# Side-chain replacements in a minibinder against a carrier domain-containing protein

The starting design was a helical minibinder of 89 residues, which sat against a carrier domain-containing protein mainly through its first and fourth helices.

The target, possibly a single domain of that protein: MYLAKVKEIAANILFLDSSDDIESDASFEEIGFSSIDFIDFCYEVKAQINPGIEPHDIWPFTKLLIDPQFCTEGCWTEVGKELVNEILGVDSSVEVNPKSLDKYWTPKFCAQRIEAVLNA

The starting design: SGLIAEGKLREAVADYMRAARLAKRMDDPEAYERVVVAAREDFLELGADEELADELVDAVEDYADNGDVEKAKEFLKKVEELEKEMENN

A model of the two together, with the target as the first chain:
């Protein structure tokens, strides 16, 4: 389980007094991360958890968004919708807007991704 | 404005600490130099005198080199206290 470590890394990047201030279901944007803070976060994941973890392991949507098999004209294809919901671990009935993906970028999701990568 | 700029210097120091640390980790000495130069200029603009600006830059560089989060947090608390004194004078 990596959630406690992910929260600790996030809190330290923001110089917060306690990782308890980090809500596991809040997006990193809501917590206060800028794009540079996420880059920093990925470096800390390598340093503190496993140097083999790459940004695409914990945020795997970049290639899906540009591949017309999965996303075209700003909308998921049927295959894309299924894959995105599976990766996010949300129910198949949930509609995930490609333009709102950042709301799902949470400490909980990142911890889940790290565990999945390291236990594969 | 009439609103106190409380935390602006502290926020600037924290932001530059993170940016300088990242530039070091990316092994990008040109980016690092730009960050350090910009940091000093911004600290002066926010009201630090030259001695204080140099002290703040030293703290930024120390964090960039060592990544000592607890030392950085303690320093940032001191910057907050200093900011309050500057506003009251």
């Amino acid at each position: 389980m990596y959630l406690a470590k992910v929260k600790e890394i996030a809190a330290n990047i923001l110089f917060l007094d306690s990782s308890d201030d980090i809500e596991s279901d809040a997006s990193f944007e809501e917590i206060g991360f800028s794009s540079i803070d996420f880059i920093d976060f990925c470096y800390e994941v390598k340093a503190q958890i496993n140097p083999g973890i790459e940004p695409h392991d914990i945020w795997p949507f970049t290639k899906l968004l540009i591949d017309p098999q999965f996303c075209t004209e700003g909308c998921w294809t049927e295959v894309g919708k299924e894959l995105v919901n599976e990766i996010l671990g949300v129910d198949s009935s949930v509609e995930v807007n490609p333009k709102s993906l950042d709301k799902y970028w949470t400490p909980k999701f990142c911890a889940q991704r790290i565990e999945a990568v390291l236990n594969a | 404005s009439g609103l106190i700029a409380e935390g602006k210097l502290r926020e600037a120091v924290a932001d530059y600490m993170r940016a300088a640390r990242l530039a070091k980790r990316m092994d990008d000495p040109e980016a690092y130099e730009r960050v350090v130069v910009a940091a000093r200029e911004d600290f002066l603009e926010l009201g630090a005198d030259e001695e204080l600006a140099d002290e703040l830059v030293d703290a930024v560089e120390d964090y960039a080199d060592n990544g000592d989060v607890e030392k950085a947090k303690e320093f940032l608390k001191k910057v907050e206290e200093l900011e309050k004194e500057m506003e009251n004078n």

Binder side chains from helices 1, 3 and 4 gathered around Phe15, an aromatic residue on a target loop. Binder helix 1 also ran across a target helix that mixed hydrophobic and aromatic residues (Ile36, Ile39, Tyr43) with acidic ones (Asp37, Asp40, Glu44).

All structures and binding changes here were computed by a model, and none was measured. Each design was made from the current lead, initially the starting design, and compared with it.

## Design 1: Arg25 to Glu, Lys73 to Arg and Lys77 to Leu

Binder Arg25 lay against target Tyr43 and formed a salt bridge with Glu44. Binder Lys73 touched target Phe15 and hydrogen-bonded to the Leu16 backbone, while binder Lys77 paired with target Asp17.

Predicted affinity fell when these became Glu, Arg and Leu, and the binder could not be placed reliably. Losing favorable charge pairs was a plausible cause, though the replacements could not be judged separately.

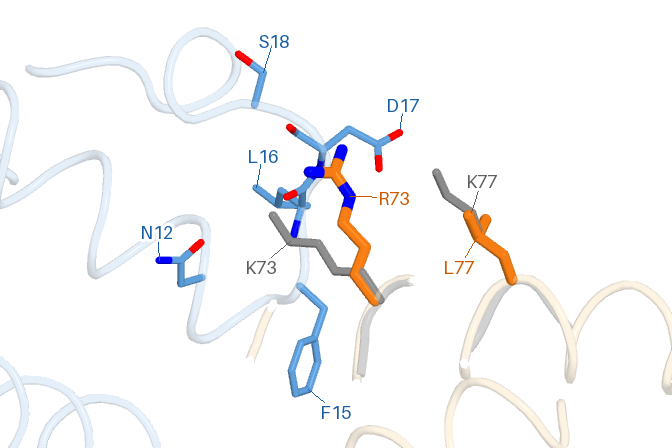
Lys73 to Arg and Lys77 to Leu laid onto the earlier pose near target Phe15, Leu16 and Asp17, with old side chains gray, new ones orange and target residues blue. Dashes in these pictures mark polar contacts in a single prediction; the description keeps to bonds found in a majority of the models.

## Design 2: Arg25 to Ile

Binder Arg25, the partner of target Tyr43 and Glu44, became a branched, uncharged isoleucine. This replacement was expected to reduce affinity. No dependable pose emerged, which suggested that in these surroundings isoleucine did not make up for the lost arginine contacts.

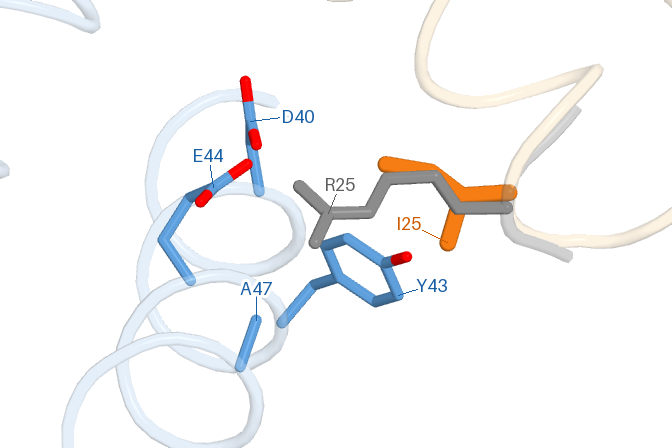
Arg25 to Ile beside target Asp40, Tyr43 and Glu44.

## Design 3: Leu22 to Glu

Binder Leu22 rested on target Ile36, Ile39 and Tyr43. Glutamate in its place was predicted to be strongly deleterious, and the binding geometry became uncertain. A carboxylate is costly to strip of water, so it probably suited neither this greasy patch nor nearby target Asp40.

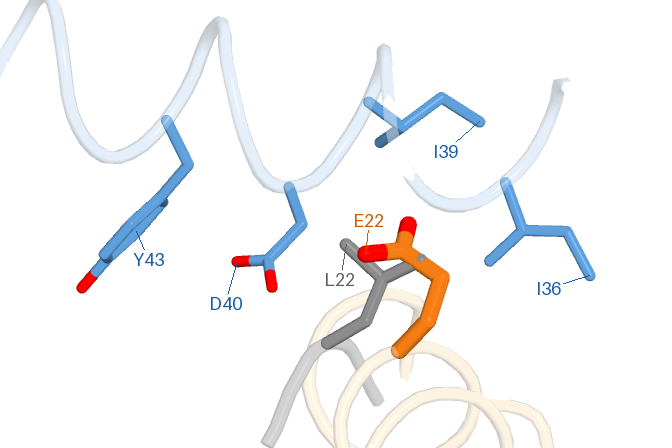
Leu22 to Glu facing target Ile36, Ile39, Asp40 and Tyr43.

## Design 4: Leu22 to Gly

The same binder leucine became glycine, removing the side chain that met target Ile36, Ile39 and Tyr43. Predicted affinity rose, and this design became the current lead.

Gly22 only grazed target Ile36, but contacts appeared elsewhere. Binder Arg18 hydrogen-bonded to the backbone of target Gly32, the backbone of binder Arg25 bonded to target Tyr43, and binder Met26 settled on target Ile39. Glycine usually costs a helix some stability, but here the room it freed may have let the surfaces fit more closely.

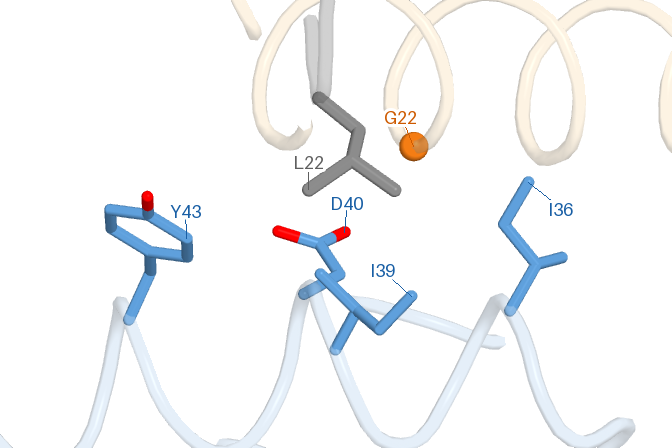
Leu22 to Gly facing target Ile36, Ile39, Asp40 and Tyr43.

## Design 5: Arg18 to His

Binder Arg18 now touched target Phe15, bonded to the Gly32 backbone and formed a salt bridge with Asp37. Histidine there was predicted to destabilize the complex greatly, and no convincing arrangement was found. Shorter and mostly neutral, it was probably unable to sustain those polar interactions.

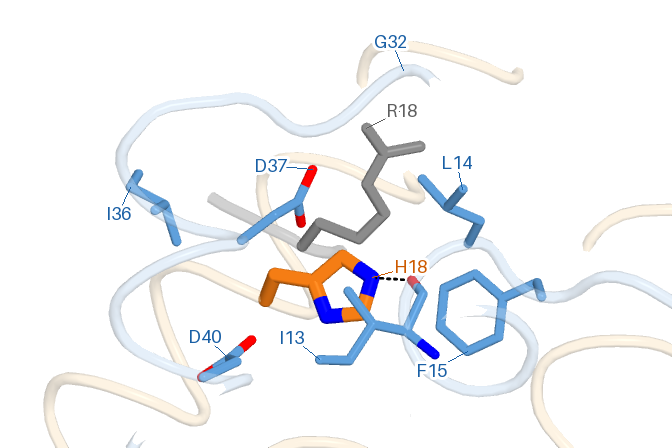
Arg18 to His near target Phe15, Gly32 and Asp37.

## Design 6: Arg25 to Lys

In the current lead, binder Arg25 paired with target Asp40 and Glu44 in addition to contacting Tyr43. Lysine kept the positive charge.

The design was expected to be a much weaker binder, and its position on the target was unresolved. Charge alone was evidently insufficient. Lysine's flexible chain and compact amine may have fitted this surface less well than arginine's flat guanidinium group.

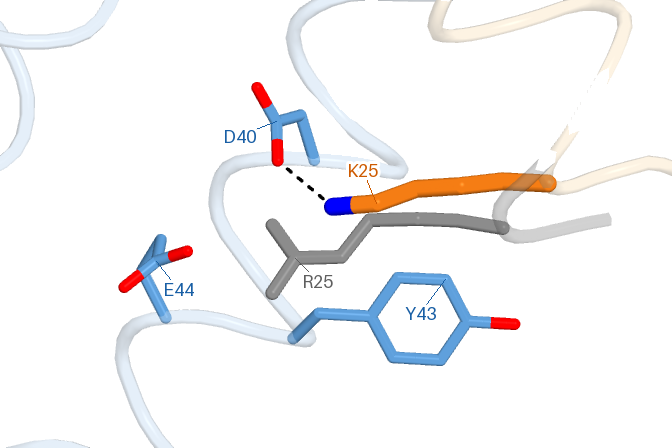
Arg25 to Lys beside target Asp40, Tyr43 and Glu44.

## Design 7: Asp62 to Glu

Asp62, on binder helix 3, had no lasting contact with the target. Lengthening it to glutamate was predicted to be neutral. The new side chain also stayed clear, which likely explained the result, and it was not carried forward.

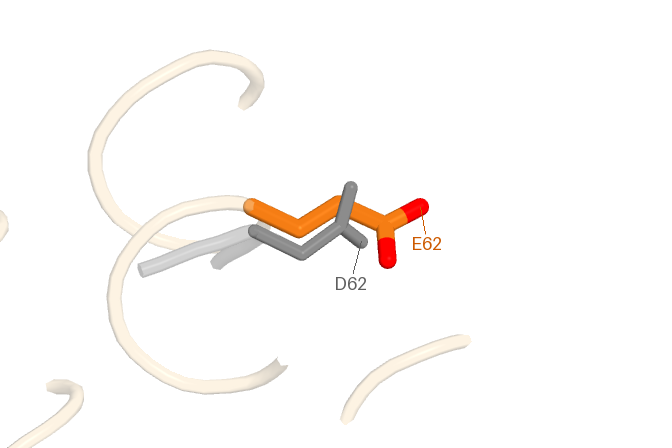
Asp62 to Glu, with no target residue close enough to draw.

## Design 8: Asn66 to Thr

Binder Asn66, another helix 3 residue without a steady target partner, became threonine. Predicted affinity stayed about the same. Threonine found no partner either, so the interface was presumably undisturbed, and the current lead kept asparagine.

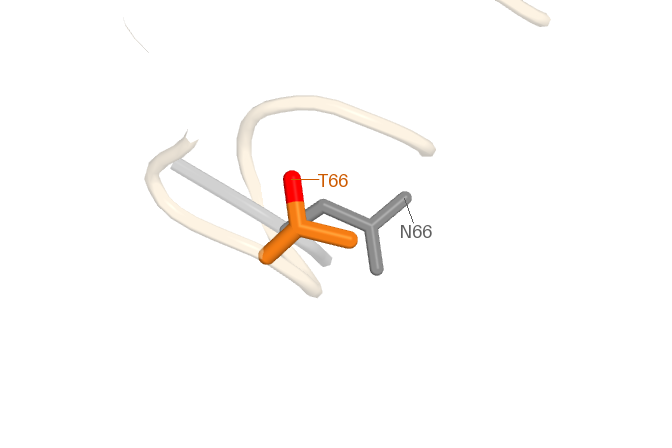
Asn66 to Thr, with no target residue within drawing range.

## Design 9: Ala14 to Leu

The methyl group of binder Ala14 lay against target Phe15. With leucine there, predicted affinity fell sharply, and the model could not settle on a pose. The larger side chain probably occupied space that the aromatic ring needed.

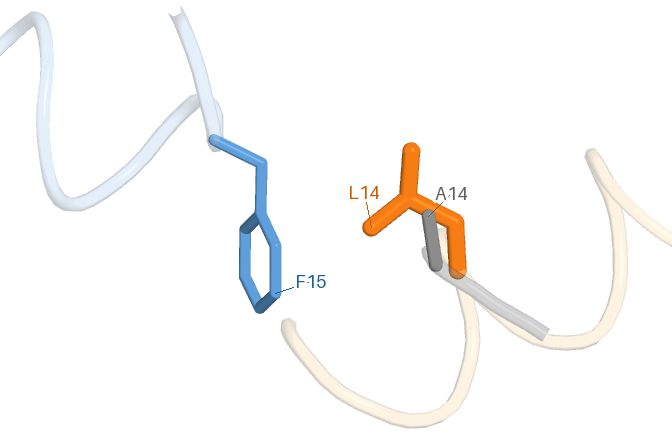
Ala14 to Leu next to target Phe15.

## Design 10: Lys73 to Leu

Binder Lys73 flanked target Phe15 and hydrogen-bonded to the Leu16 backbone. Its replacement by leucine was expected to reduce affinity.

Leu73 still touched the ring, but the hydrogen bond was gone. Lysine seemed to do two jobs, packing with its hydrocarbon stem and bonding with its tip, and leucine could only do the first.

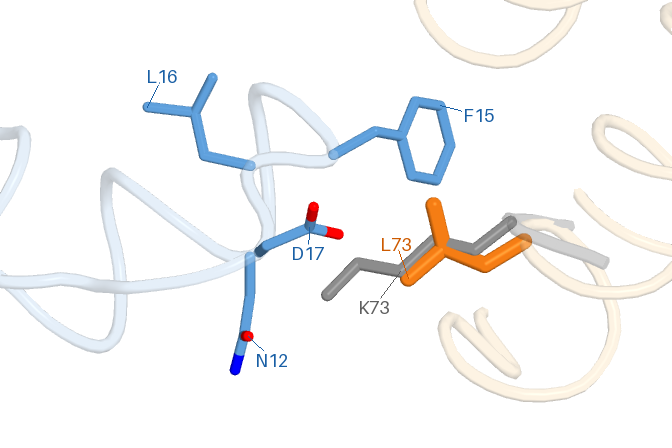
Lys73 to Leu near target Phe15, Leu16 and Asp17.

## Design 11: Val69 to Asp

Binder Val69, which sat against target Asn12 and Phe15, became aspartate. The replacement was predicted to be highly deleterious and left no trustworthy pose. As the residues are similar in size, the likelier problem was a charge at the edge of a hydrophobic pocket.

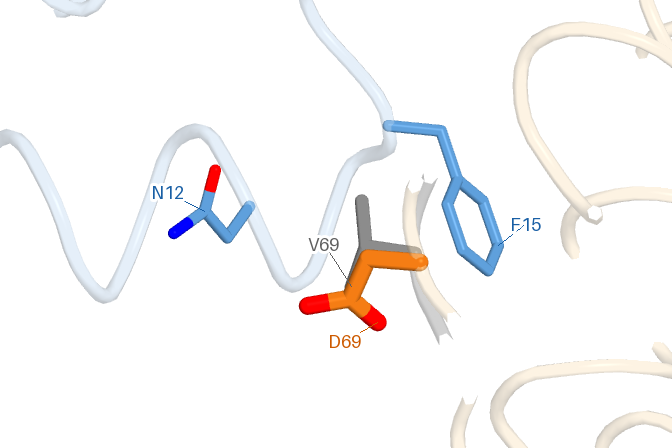
Val69 to Asp beside target Asn12 and Phe15.

## Design 12: Leu76 to Tyr

Binder Leu76 also lined the pocket for target Phe15. Tyrosine at this position was predicted to destabilize the complex severely, and the binder's placement became unclear. Aromatic rings can pack well together, but this pocket may have lacked room for another.

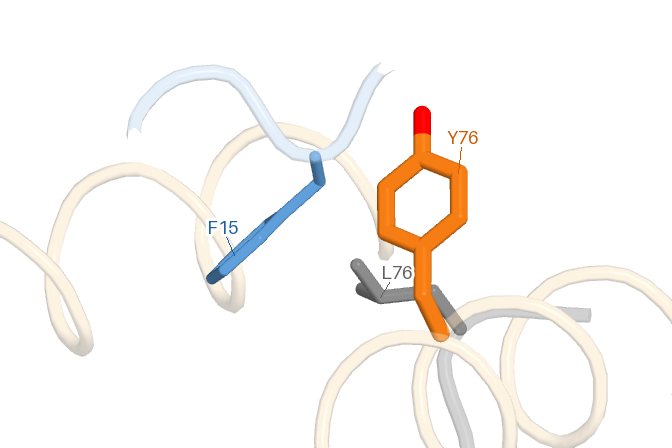
Leu76 to Tyr next to target Phe15.

## Design 13: Glu6 to Leu

Glu6, in a binder loop, made no persistent target contact. Exchanging it for leucine left predicted affinity essentially unchanged. Leu6 likewise remained off the interface, where its hydrophobic surface apparently added nothing, and it was not retained.

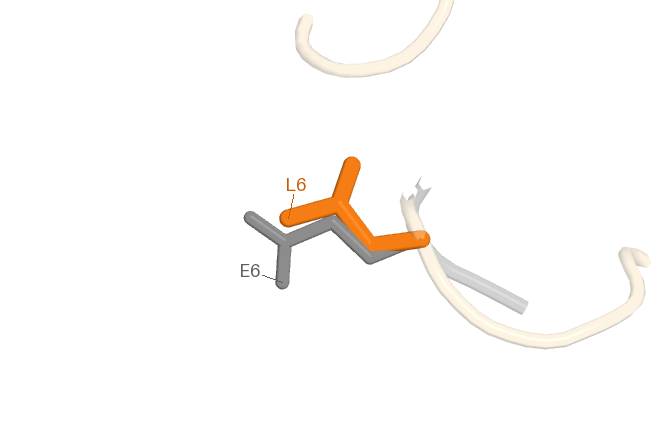
Glu6 to Leu, with no target residue near enough to show.

## Design 14: Arg18 to Lys

Binder Arg18, in contact with target Phe15, Gly32 and Asp37, became lysine. This design was expected to be a weaker binder.

Lys18 preserved the packing and the salt bridge but lost the hydrogen bond to target Gly32. Together with the larger penalty for histidine, this suggested that length and charge supplied part of the benefit, while arginine's additional hydrogen-bond donors supplied more.

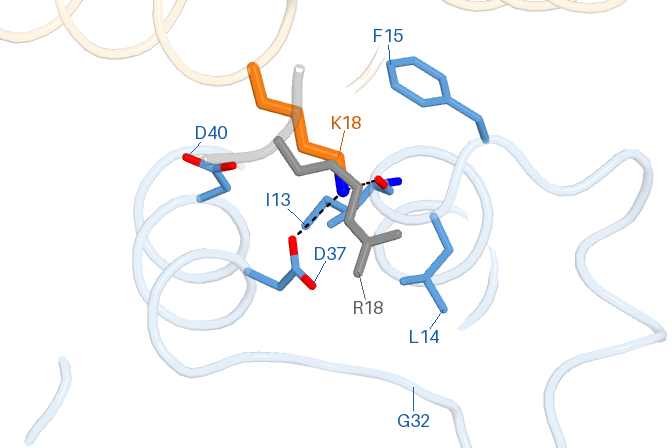
Arg18 to Lys near target Phe15, Gly32 and Asp37.

## Design 15: Ala14 to Met, Met17 to Trp and Arg18 to Asn

Binder Ala14, Met17 and Arg18 all touched target Phe15, and the arginine also held target Gly32 and Asp37. Changing them to Met, Trp and Asn made predicted affinity fall steeply, with no reliable pose. A crowded pocket and a missing salt bridge would fit the earlier designs, but the tryptophan's own effect remained unknown.

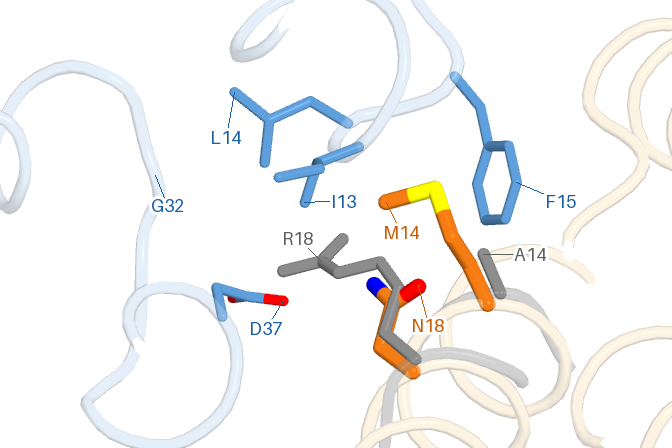
Arg18 to Asn and Ala14 to Met laid onto the earlier pose near target Phe15, Gly32 and Asp37.

## Design 16: Arg25 to Ile

Isoleucine again replaced binder Arg25, this time with Gly22 present and the arginine engaging target Asp40, Tyr43 and Glu44. The replacement was expected to enhance affinity greatly, and the design became the current lead.

Ile25 gave up the salt bridges and nestled against target Ile39, Asp40 and Tyr43. The same replacement had been unfavorable in design 2, which differed only in having leucine at binder position 22, about a helical turn away. Removing that bulk may have let the short, branched isoleucine reach the target and pack as neither arginine nor lysine could. A replacement rejected in one background can therefore merit another try after a neighbor changes.

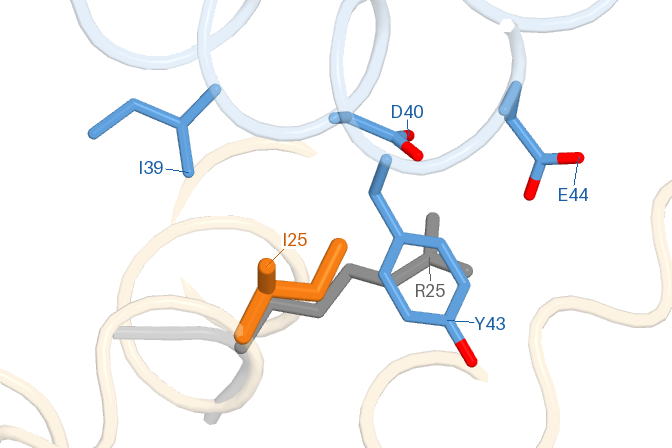
Arg25 to Ile beside target Ile39, Asp40, Tyr43 and Glu44.

## Design 17: Ala72 to Val, Lys73 to Ile and Leu76 to Val

Binder Ala72, Lys73 and Leu76 bordered target Phe15 from helix 4, with the lysine also bonding to the target Leu16 backbone. Introducing Val, Ile and Val was predicted to be strongly deleterious, and no clear binding mode remained.

These residues all branch close to the backbone, which may have distorted the pocket or weakened the helix. Isoleucine also lacks lysine's hydrogen-bonding tip. No single replacement could be assigned the loss.

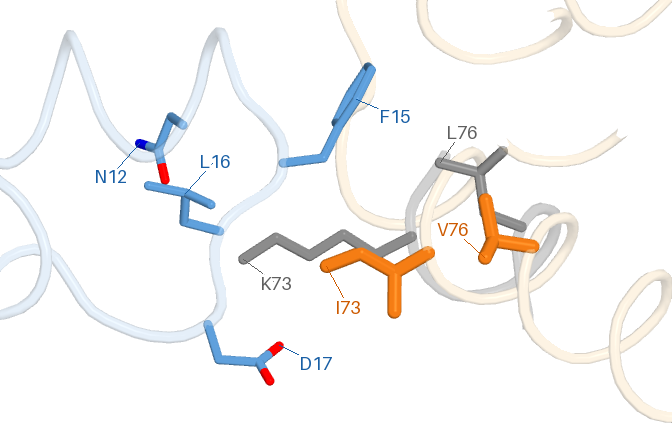
Lys73 to Ile and Leu76 to Val laid onto the earlier pose near target Phe15 and Leu16.

## Design 18: Arg18 to Trp, Ile25 to Tyr and Leu76 to Tyr

Aromatic residues replaced binder Arg18 (on target Phe15, Gly32 and Asp37), binder Ile25 (on target Ile39, Asp40 and Tyr43) and binder Leu76 (on target Phe15). The result was expected to be a far weaker binder.

It adopted a different pose. Binder Trp18 lay among target Phe38, Ile39, Cys42, Pro55, Ile58, Trp59 and Trp105, while binder Tyr25 met target Glu54 and binder Tyr76 met target Ile36. This new packing apparently did not compensate for giving up the original arrangement.

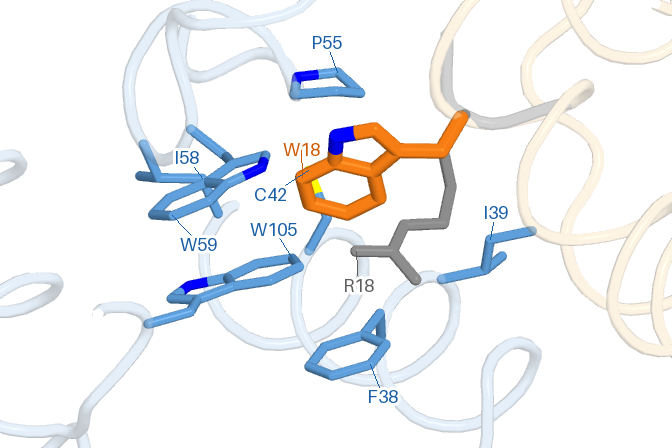
Arg18 to Trp, with the old binder laid onto the new pose, near target Phe38, Ile39, Trp59 and Trp105.

## Design 19: Ala23 to Leu, Met26 to Gln and Asp65 to Glu

Binder Ala23 only brushed target Ile36, binder Met26 rested on target Ile39, and binder Asp65 had no steady target partner. Replacing them with Leu, Gln and Glu was predicted to stabilize the complex, making this the current lead.

Leu23 now packed against target Ile36, Gln26 kept the contact with target Ile39, and Glu65 stayed off the interface. The fuller hydrophobic contact was a plausible source of the gain, but none of these replacements was tested alone.

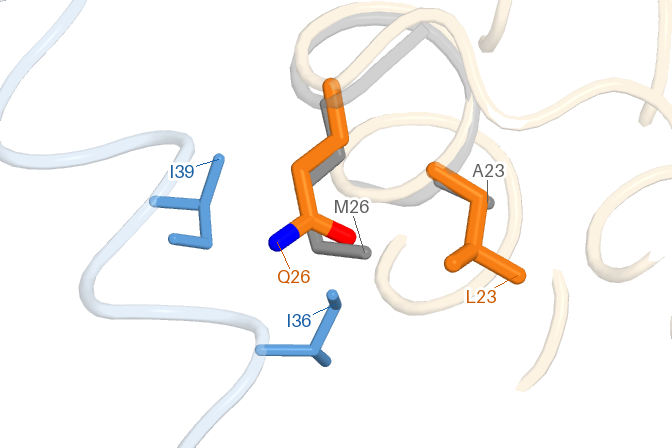
Met26 to Gln and Ala23 to Leu beside target Ile36 and Ile39.

## The final design

Design 19 was the best overall, with predicted affinity far above that of the start and a confidently modelled interface. It carried Leu22 to Gly, Ala23 to Leu, Arg25 to Ile, Met26 to Gln and Asp65 to Glu.

Its sequence: SGLIAEGKLREAVADYMRAARGLKIQDDPEAYERVVVAAREDFLELGADEELADELVDAVEDYAENGDVEKAKEFLKKVEELEKEMENN

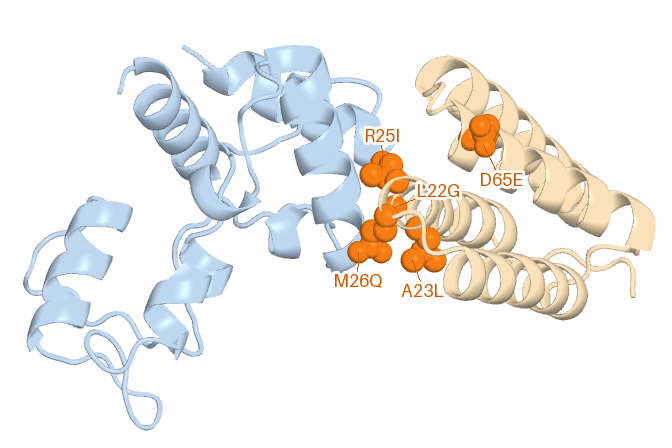
The whole final complex, with the target pale blue, the binder pale orange and side chains that differ from the start as orange spheres.

## What this target wants from a binder

The predictions favored a snug pocket for target Phe15, lined by binder Ala14, Met17, Arg18, Tyr63, Ala72, Lys73 and Leu76, with binder Val69 alongside on target Asn12. They preferred a small residue at binder position 14, a nonpolar one at 69 and leucine over tyrosine at 76. Long basic side chains added polar links: binder Arg18 to target Asp37 and the Gly32 backbone, and binder Lys73 to the target Leu16 backbone.

Against the target helix bearing Ile36, Ile39 and Tyr43, the predictions favored glycine at binder position 22 and, given that glycine, isoleucine at 25. Binder Leu23 and Gln26 extended the packing, though they were supported only as part of a combined change. Binder Arg21, never varied, paired with target Glu44 in the final model.

The predictions argued against crowding the pocket, placing acids at binder positions 22 or 69, and giving up the hydrogen bonds to the target backbone. Replacements made solely outside the interface brought no appreciable predicted gain.